# An antibody Fv against the molybdopterin synthase sulfur carrier subunit

The starting design was an antibody Fv modelled against the sulfur carrier subunit of molybdopterin synthase from Micrococcales.

Target: MITVRLFAAAADVVGTKQLELHADTVADVVTQLSDARTSADVISRCSFLVDGARATEQTALQPGATVDVLPPFAGG

Starting design: VH: EVQLVQSGAEVKKPGASVKVSCKASGYTFDDGSMHWVRQAPGQGLEWIGGIFVPVGYTIYRRKFQGRVTMTADTSTSTVYMELSSLRSEDTAVYYCARDNDRPLDYWGQGTLVTVSS VL: DVQVTQSPSSLSASVGDRVTITCRSSQSVTDKKGYNRLSWYLHKPGKAPQLLIYEASNRASGVPDRFSGSGSGTDFTLTISSLQPEDFATYYCMQGVYGIGTFGQGTKVEIK

A model of the two together, with the target as the first chain:
Amino acid sequence: MITVRLFAAAADVVGTKQLELHADTVADVVTQLSDARTSADVISRCSFLVDGARATEQTALQPGATVDVLPPFAGG
Amino acid sequence: EVQLVQSGAEVKKPGASVKVSCKASGYTFDDGSMHWVRQAPGQGLEWIGGIFVPVGYTIYRRKFQGRVTMTADTSTSTVYMELSSLRSEDTAVYYCARDNDRPLDYWGQGTLVTVSS
Amino acid sequence: DVQVTQSPSSLSASVGDRVTITCRSSQSVTDKKGYNRLSWYLHKPGKAPQLLIYEASNRASGVPDRFSGSGSGTDFTLTISSLQPEDFATYYCMQGVYGIGTFGQGTKVEIK
Repeated sequence: MITVRLFAAAADVVGTKQLELHADTVADVVTQLSDARTSADVISRCSFLVDGARATEQTALQPGATVDVLPPFAGG
Repeated sequence: EVQLVQSGAEVKKPGASVKVSCKASGYTFDDGSMHWVRQAPGQGLEWIGGIFVPVGYTIYRRKFQGRVTMTADTSTSTVYMELSSLRSEDTAVYYCARDNDRPLDYWGQGTLVTVSS
Repeated sequence: DVQVTQSPSSLSASVGDRVTITCRSSQSVTDKKGYNRLSWYLHKPGKAPQLLIYEASNRASGVPDRFSGSGSGTDFTLTISSLQPEDFATYYCMQGVYGIGTFGQGTKVEIK
């Protein structure tokens, strides 16, 4: 069970700031959050943290991990 | 009214560290990012890095990686930048700048850090 | 890393002149959604920088309409349609795609 926290535009398009998922990778999280075309576009551009560390879509997830989904910084 | 108020000027010896503060007011601090930018005498603006305040996530420009640390204290609405192993070329005015809806839309007044041998 | 180069490095102009400054990046600063992560700043000695334009073409709050931005991908332009006395300053573009900020080297606009 993975905790997913969403910020800014990511929260807006998914409709919640937090949810629980079963996922083995960050890519699995992206797939589950991308159930509409609008959310897929926003989520695909996001940065990811796994337990506070920078991650990619290939990053593996351990049970109990937290994934933070941050939209791109507006200027950096 | 958004305001970013920075700590005062610092004079340091080479090899020392400096910690500059940036106190924010007039907006929801725990909702966005703060960046640090410097300008050395006669030079252009140089982005150092940023911190996403809600989770403390940081990104630093490669040349500063290992020497810079950015932190945030949500109880005081303050971001800090610490730069270690100071050299004379680190002499600059250091700015904090807000990144919420617009990139670097409000800036602190700047903090002069002088590193003299 | 994305390199960002401004042109010209400096220029001399008179009040009322049209001024054009260009910014070129070594790779596209357009994100996957089509937003250009390119902003423009004005900087005067002794003052903090001021945001003029974000996302290539959007004027920031309180910025006069004589300032405009255009471009996409790798090539961007800031235009001042009629230069005013308060516009003599150094101008910087900054890219922010991929979370790493990069400023251009600056363009100093001086009184002729």

Binder residues are marked HC (heavy chain) or LC (light chain), unmarked residues belong to the target, and numbering is sequential along each chain. All structures and outcomes came from computation, not experiment.

The heavy chain covered a largely hydrophobic surface. HC Ser33, HC His35 and HC Ile59 gathered around Phe73 in the target's C-terminal tail, while HC Asp99 and HC Pro103 met Ala74 and Gly75. HC Phe52 lay against Phe7 and Leu70, and HC Tyr57 against Leu49 and Arg54. LC Lys33 and LC Tyr35 rested on the helical Arg45, whose positive charge lay near that of LC Arg37.

## Variant 1

With HC His35→Trp and HC Phe52→Val, predicted binding came out weaker than for the parent sequence, meaning the best design so far. The original rings had touched Phe73 and the Phe7–Leu70 patch, respectively. The variant could not be placed reliably, so crowding by tryptophan and lost coverage by valine remained conjectures.

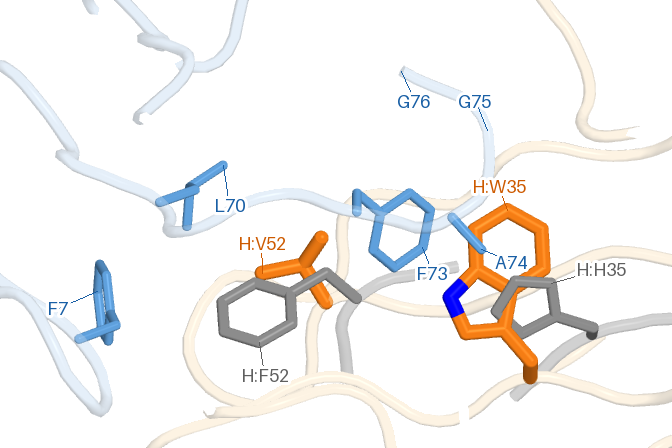
HC His35→Trp and HC Phe52→Val near Phe7, Leu70 and Phe73, with old side chains gray, new ones orange and target residues blue. Here and below, any dashes link polar atoms that lie close in one sampled model; the text counts only contacts that most of the models share.

## Variant 2

After HC Phe52→Tyr and LC Met94→Thr, computed affinity was roughly maintained, and the parent sequence was kept. In a shifted pose, tyrosine still covered Phe7 and Leu70, reached Phe73 and hydrogen-bonded to the Pro71 backbone. Preserving the aromatic ring probably suited this patch. Neither residue at LC position 94 made steady target contact.

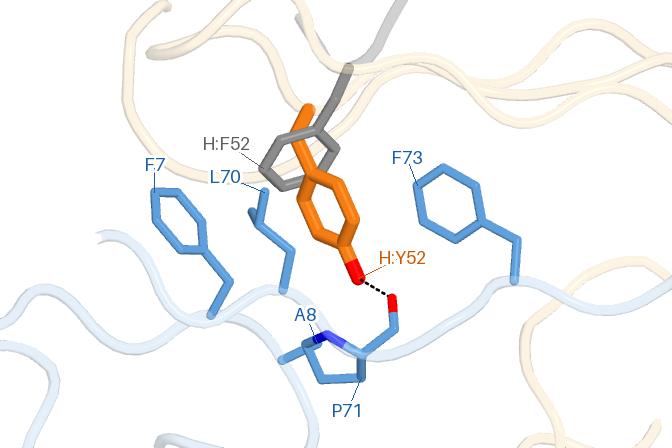
HC Phe52→Tyr beside Phe7, Leu70, Pro71 and Phe73.

## Variant 3

The pairing of HC Phe52→Leu with HC Asn100→Ile was predicted to destabilize binding. No dependable pose emerged. HC Asn100 had made no steady contact, which cast suspicion on losing the ring over Phe7 and Leu70, although the two effects were not separated.

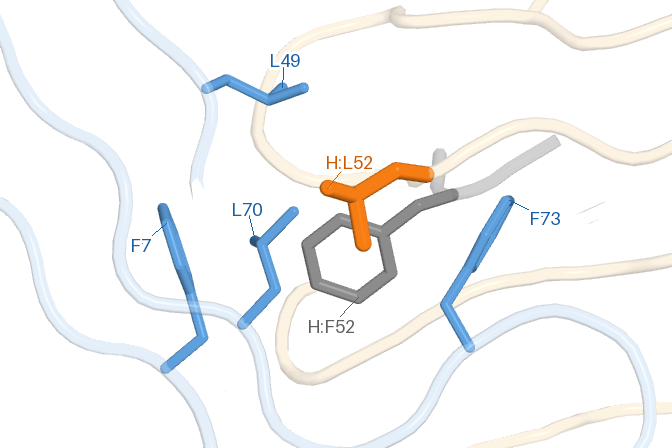
HC Phe52→Leu among Phe7, Leu49, Leu70 and Phe73.

## Variant 4

Together, HC Asp101→Gly and LC Lys33→Asn were expected to improve binding greatly. In CDR-H3, glycine grazed Pro71 and Pro72, where aspartate had lacked a steady partner. In CDR-L1, lysine's contacts with Asp41 and Arg45 gave way to an asparagine hydrogen bond to the Ser44 backbone. LC Arg37 also settled against Gly75 and Gly76, bonding to the Gly75 backbone.

More room for the tail and less positive charge beside Arg45 were both plausible causes. Both replacements entered the parent sequence.

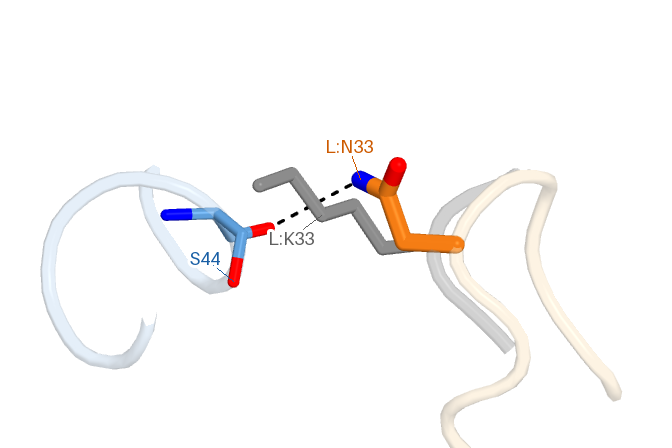
LC Lys33→Asn beside Ser44, with the old binder overlaid on the new pose.

## Variant 5

Against the new parent sequence, the variant bearing HC Phe52→Leu and LC Tyr35→Phe lost heavily on predicted affinity. It removed both the ring that had covered Phe7, Leu70 and Phe73 and the hydroxyl available to Ser44. Two parts of the interface may have suffered at once, but no reliable pose confirmed this.

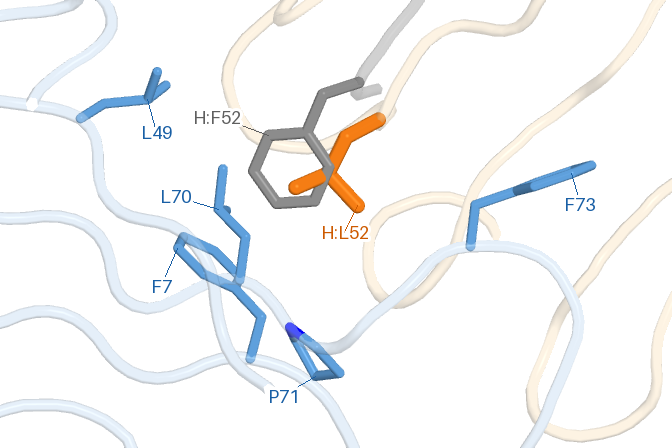
HC Phe52→Leu near Phe7, Leu70, Pro71 and Phe73.

## Variant 6

With LC Arg37→Lys, modelled binding came out weaker. Arginine had hydrogen-bonded to the backbones of Arg45 and Gly75 and lain along Pro72, Gly75 and Gly76, whereas lysine only brushed Pro72 and Gly76. Since charge was conserved, the flat, hydrogen-bonding end of the side chain was probably what mattered.

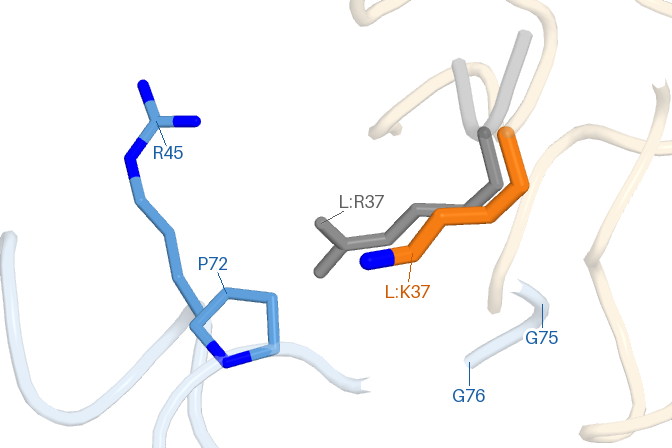
LC Arg37→Lys with Arg45, Pro72, Gly75 and Gly76.

## Variant 7

Following LC Asp31→Gly and LC Tyr35→Arg, computed affinity worsened sharply. The aspartate had made no steady contact, but the tyrosine had engaged Ser44 and Arg45. Arginine might have repelled Arg45, or glycine loosened CDR-L1; the structure was too uncertain to decide.

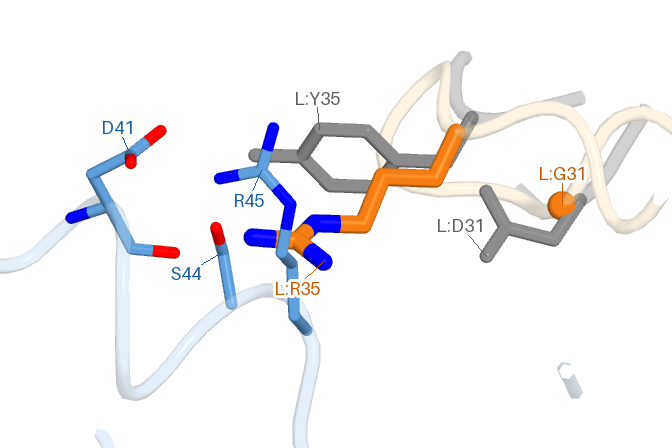
LC Asp31→Gly and LC Tyr35→Arg, overlaid on the earlier pose, with Asp41, Ser44 and Arg45.

## Variant 8

The single replacement LC Tyr35→Asp was predicted to be destabilizing for binding. Aspartate formed a salt bridge with Arg45 but gave up tyrosine's packing and its hydrogen bond to Ser44. Arg45 meanwhile lost its salt bridge to LC Glu55 and its backbone bond to LC Arg37, suggesting that the new ion pair displaced a better network.

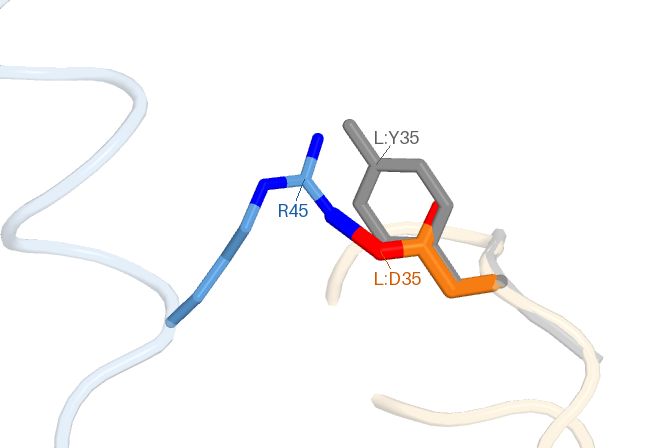
LC Tyr35→Asp beside Arg45, with the old binder overlaid on the new pose.

## Variant 9

HC Ile51→Val was expected to weaken binding. Both residues merely skimmed Phe73. Elsewhere, LC Lys32 gained a salt bridge with Glu57 and LC Arg37 lost its bond to Gly75, but these contacts did not clearly explain the result.

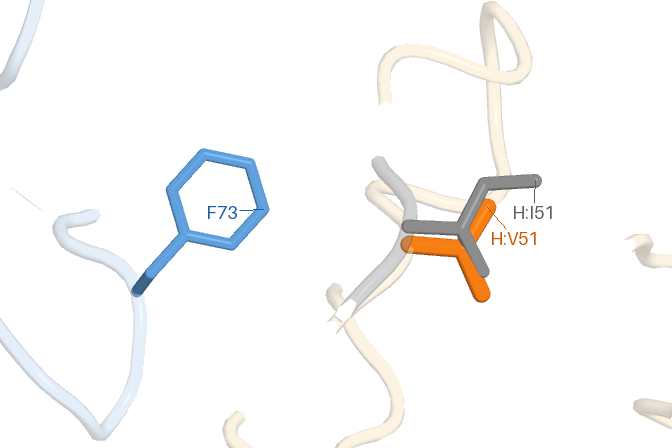
HC Ile51→Val near Phe73.

## Variant 10

The variant with LC Tyr35→His and LC Gly99→Asp roughly tied with the parent sequence on predicted affinity and was not retained. Histidine kept a ring against Arg45 and a hydrogen bond to Ser44. Aspartate replaced glycine's faint contacts with a salt bridge to Arg54 and packing against Phe73. The loss of two bonds, LC Arg37 to Gly75 and LC Gly96 to Gly76, may have offset these gains.

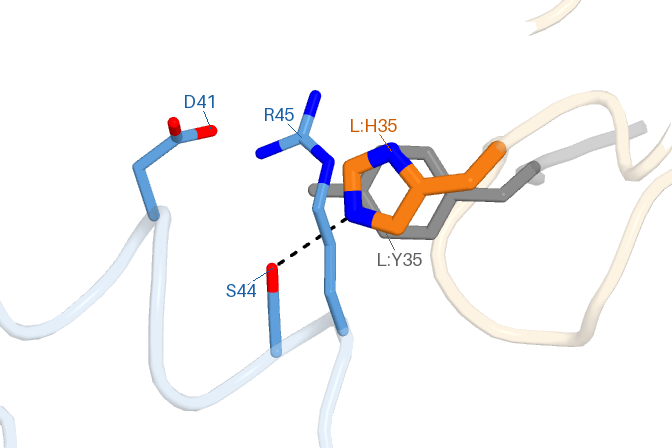
LC Tyr35→His with Asp41, Ser44 and Arg45.

## Variant 11

With HC Ile51→Val and LC Glu55→Asp, predicted binding came out far weaker. Valine alone had been less costly, which implicated the shortened acid as well. Aspartate may have been unable to maintain glutamate's salt bridge with Arg45, though no trustworthy pose was obtained.

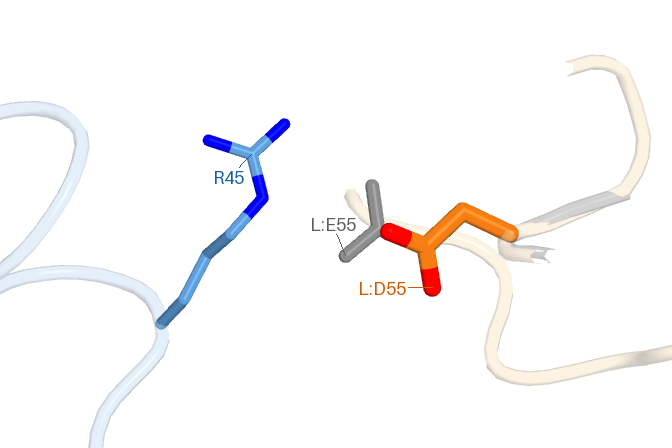
LC Glu55→Asp, overlaid on the earlier pose, beside Arg45.

## Variant 12

After LC Met94→Leu, computed affinity was essentially maintained, and the parent sequence stood. Methionine's slight contact with Ala74 disappeared, as did the bond from LC Arg37 to Gly75. Neither appeared indispensable.

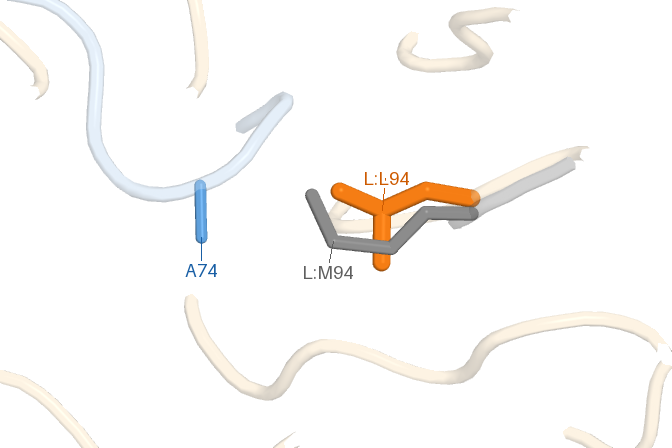
LC Met94→Leu near Ala74.

## Variant 13

For LC Ile100→Ser, the prediction was a less stable complex. Isoleucine had only grazed Ala74, and serine made no steady contact. However, HC Asp99 lost its bond to the Ala74 backbone and LC Arg37 released Gly75, so the larger hydrophobic residue may have supported the site holding the tail.

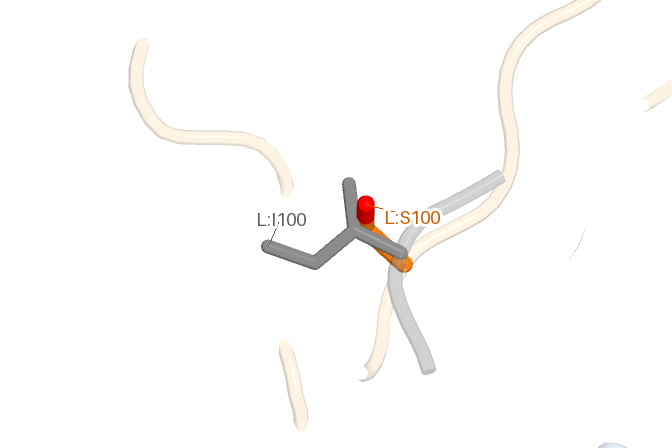
LC Ile100→Ser, with no target residue near enough to draw.

## Variant 14

LC Arg37→His was expected to leave binding about as it was, and was not carried forward. Histidine exchanged arginine's wider contacts for packing and a backbone hydrogen bond at Gly76, while LC Tyr35 lost hold of Ser44. Unlike lysine, this planar side chain still bonded to the tail, which may explain its tolerance.

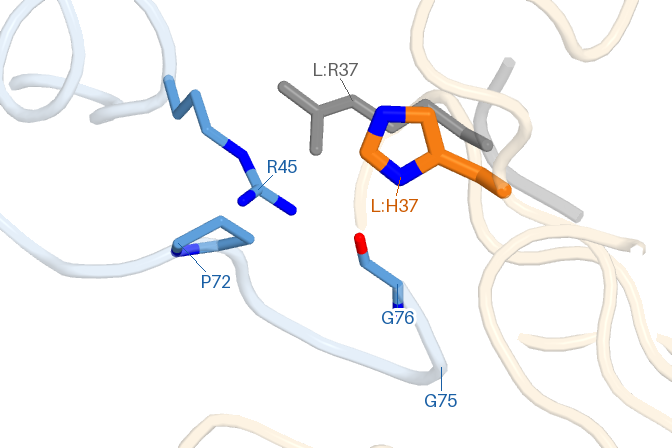
LC Arg37→His with Arg45, Pro72, Gly75 and Gly76.

## Variant 15

The variant combining HC Val53→Pro and LC Tyr98→Asn won on predicted affinity and became the parent sequence. Where tyrosine had brushed Arg54 and Gly76, asparagine bonded to Arg54 through its own backbone. Proline, like valine, made no steady contact, but may have shaped CDR-H2, since HC Val55 now met Phe7 and HC Tyr57 met Phe73.

LC Lys32 gained a bond to the Ser44 backbone, while LC Tyr35 left Ser44 and HC Asp31 lost a bond to Ala8. Neither replacement could be credited alone.

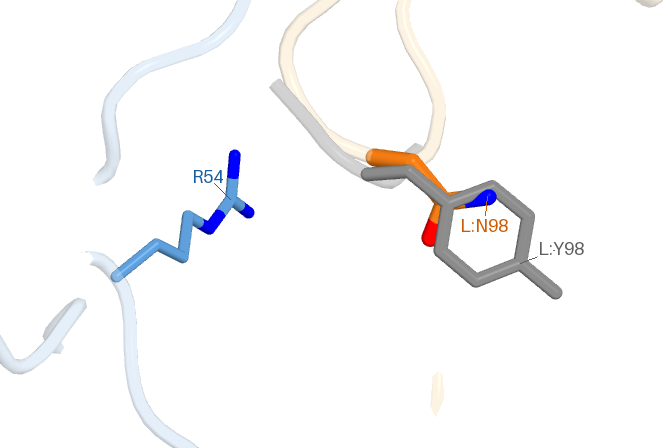
LC Tyr98→Asn beside Arg54.

## Variant 16

With LC Lys32→Leu, modelled binding came out stronger, and the replacement was kept. Leucine surrendered lysine's bond to the Ser44 backbone and scarcely reached Gln58. The benefit seemed indirect: LC Asn33 gained a hydrogen bond to Glu57, and LC Tyr35 recovered its packing and hydrogen bond at Ser44.

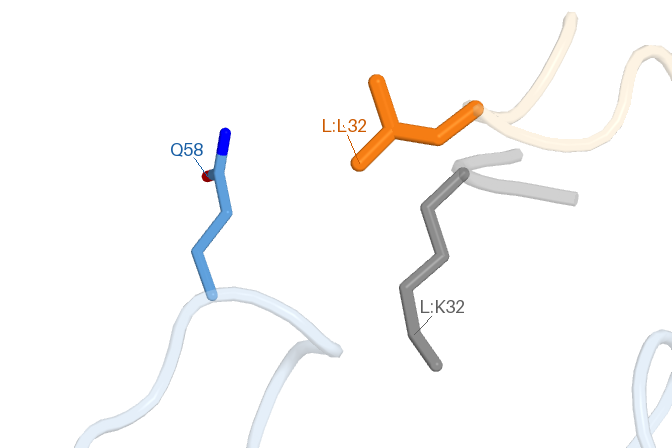
LC Lys32→Leu near Gln58, with the old binder overlaid on the new pose.

## Variant 17

Following HC Gly32→Tyr, computed affinity improved, and the replacement was retained. Neither residue touched the target steadily, so contacts did not explain the gain. Replacing a flexible glycine may have steadied CDR-H1.

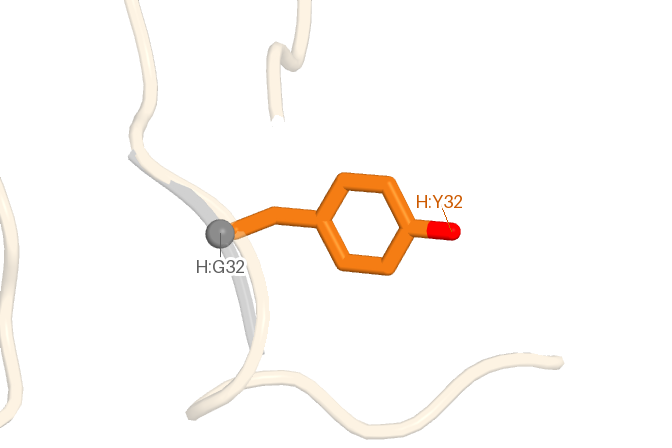
HC Gly32→Tyr, with no target residue near enough to draw.

## The resulting design

Variant 17 was the best overall, with predicted binding far stronger than at the start. It carried HC Gly32→Tyr, HC Val53→Pro, HC Asp101→Gly, LC Lys32→Leu, LC Lys33→Asn and LC Tyr98→Asn, and its interface was modelled with confidence.

Final design: VH: EVQLVQSGAEVKKPGASVKVSCKASGYTFDDYSMHWVRQAPGQGLEWIGGIFPPVGYTIYRRKFQGRVTMTADTSTSTVYMELSSLRSEDTAVYYCARDNGRPLDYWGQGTLVTVSS VL: DVQVTQSPSSLSASVGDRVTITCRSSQSVTDLNGYNRLSWYLHKPGKAPQLLIYEASNRASGVPDRFSGSGSGTDFTLTISSLQPEDFATYYCMQGVNGIGTFGQGTKVEIK

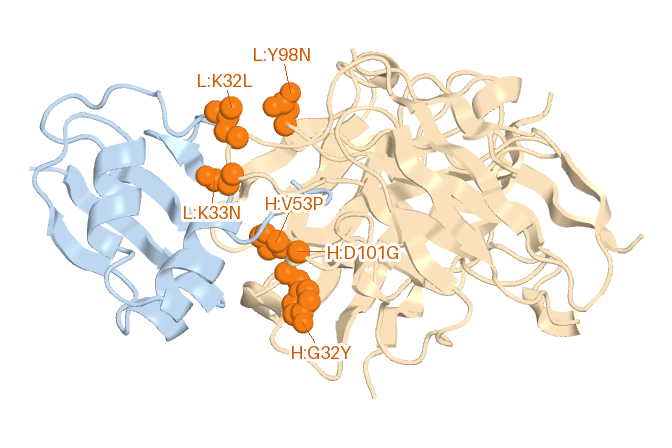
The final complex, with the target pale blue, the binder pale orange and side chains differing from the start as orange spheres.

## What the target wants from a binder

Over Phe7, Leu70 and Phe73, the predictions favored an aromatic residue at HC position 52, with HC Ser33, HC His35, HC Tyr57 and HC Ile59 also surrounding Phe73. Every variant with an aliphatic residue at that position fared worse, although each carried a second replacement.

Along the tail, they favored backbone recognition by HC Asp99, LC Gly96 and a planar hydrogen-bonding side chain at LC position 37, where histidine was tolerated and lysine was not. At Ser44 and Arg45, they favored a hydrogen-bonding ring at LC position 35 beside the long acid LC Glu55. Uncharged LC Leu32 and LC Asn33 belonged to the preferred combination, as did HC Gly101, HC Pro53, HC Tyr32 and LC Asn98.

The predictions discouraged charged residues at LC position 35, even one that formed a salt bridge. They also discouraged trimming HC Ile51 or LC Ile100, which mattered despite hardly touching the target.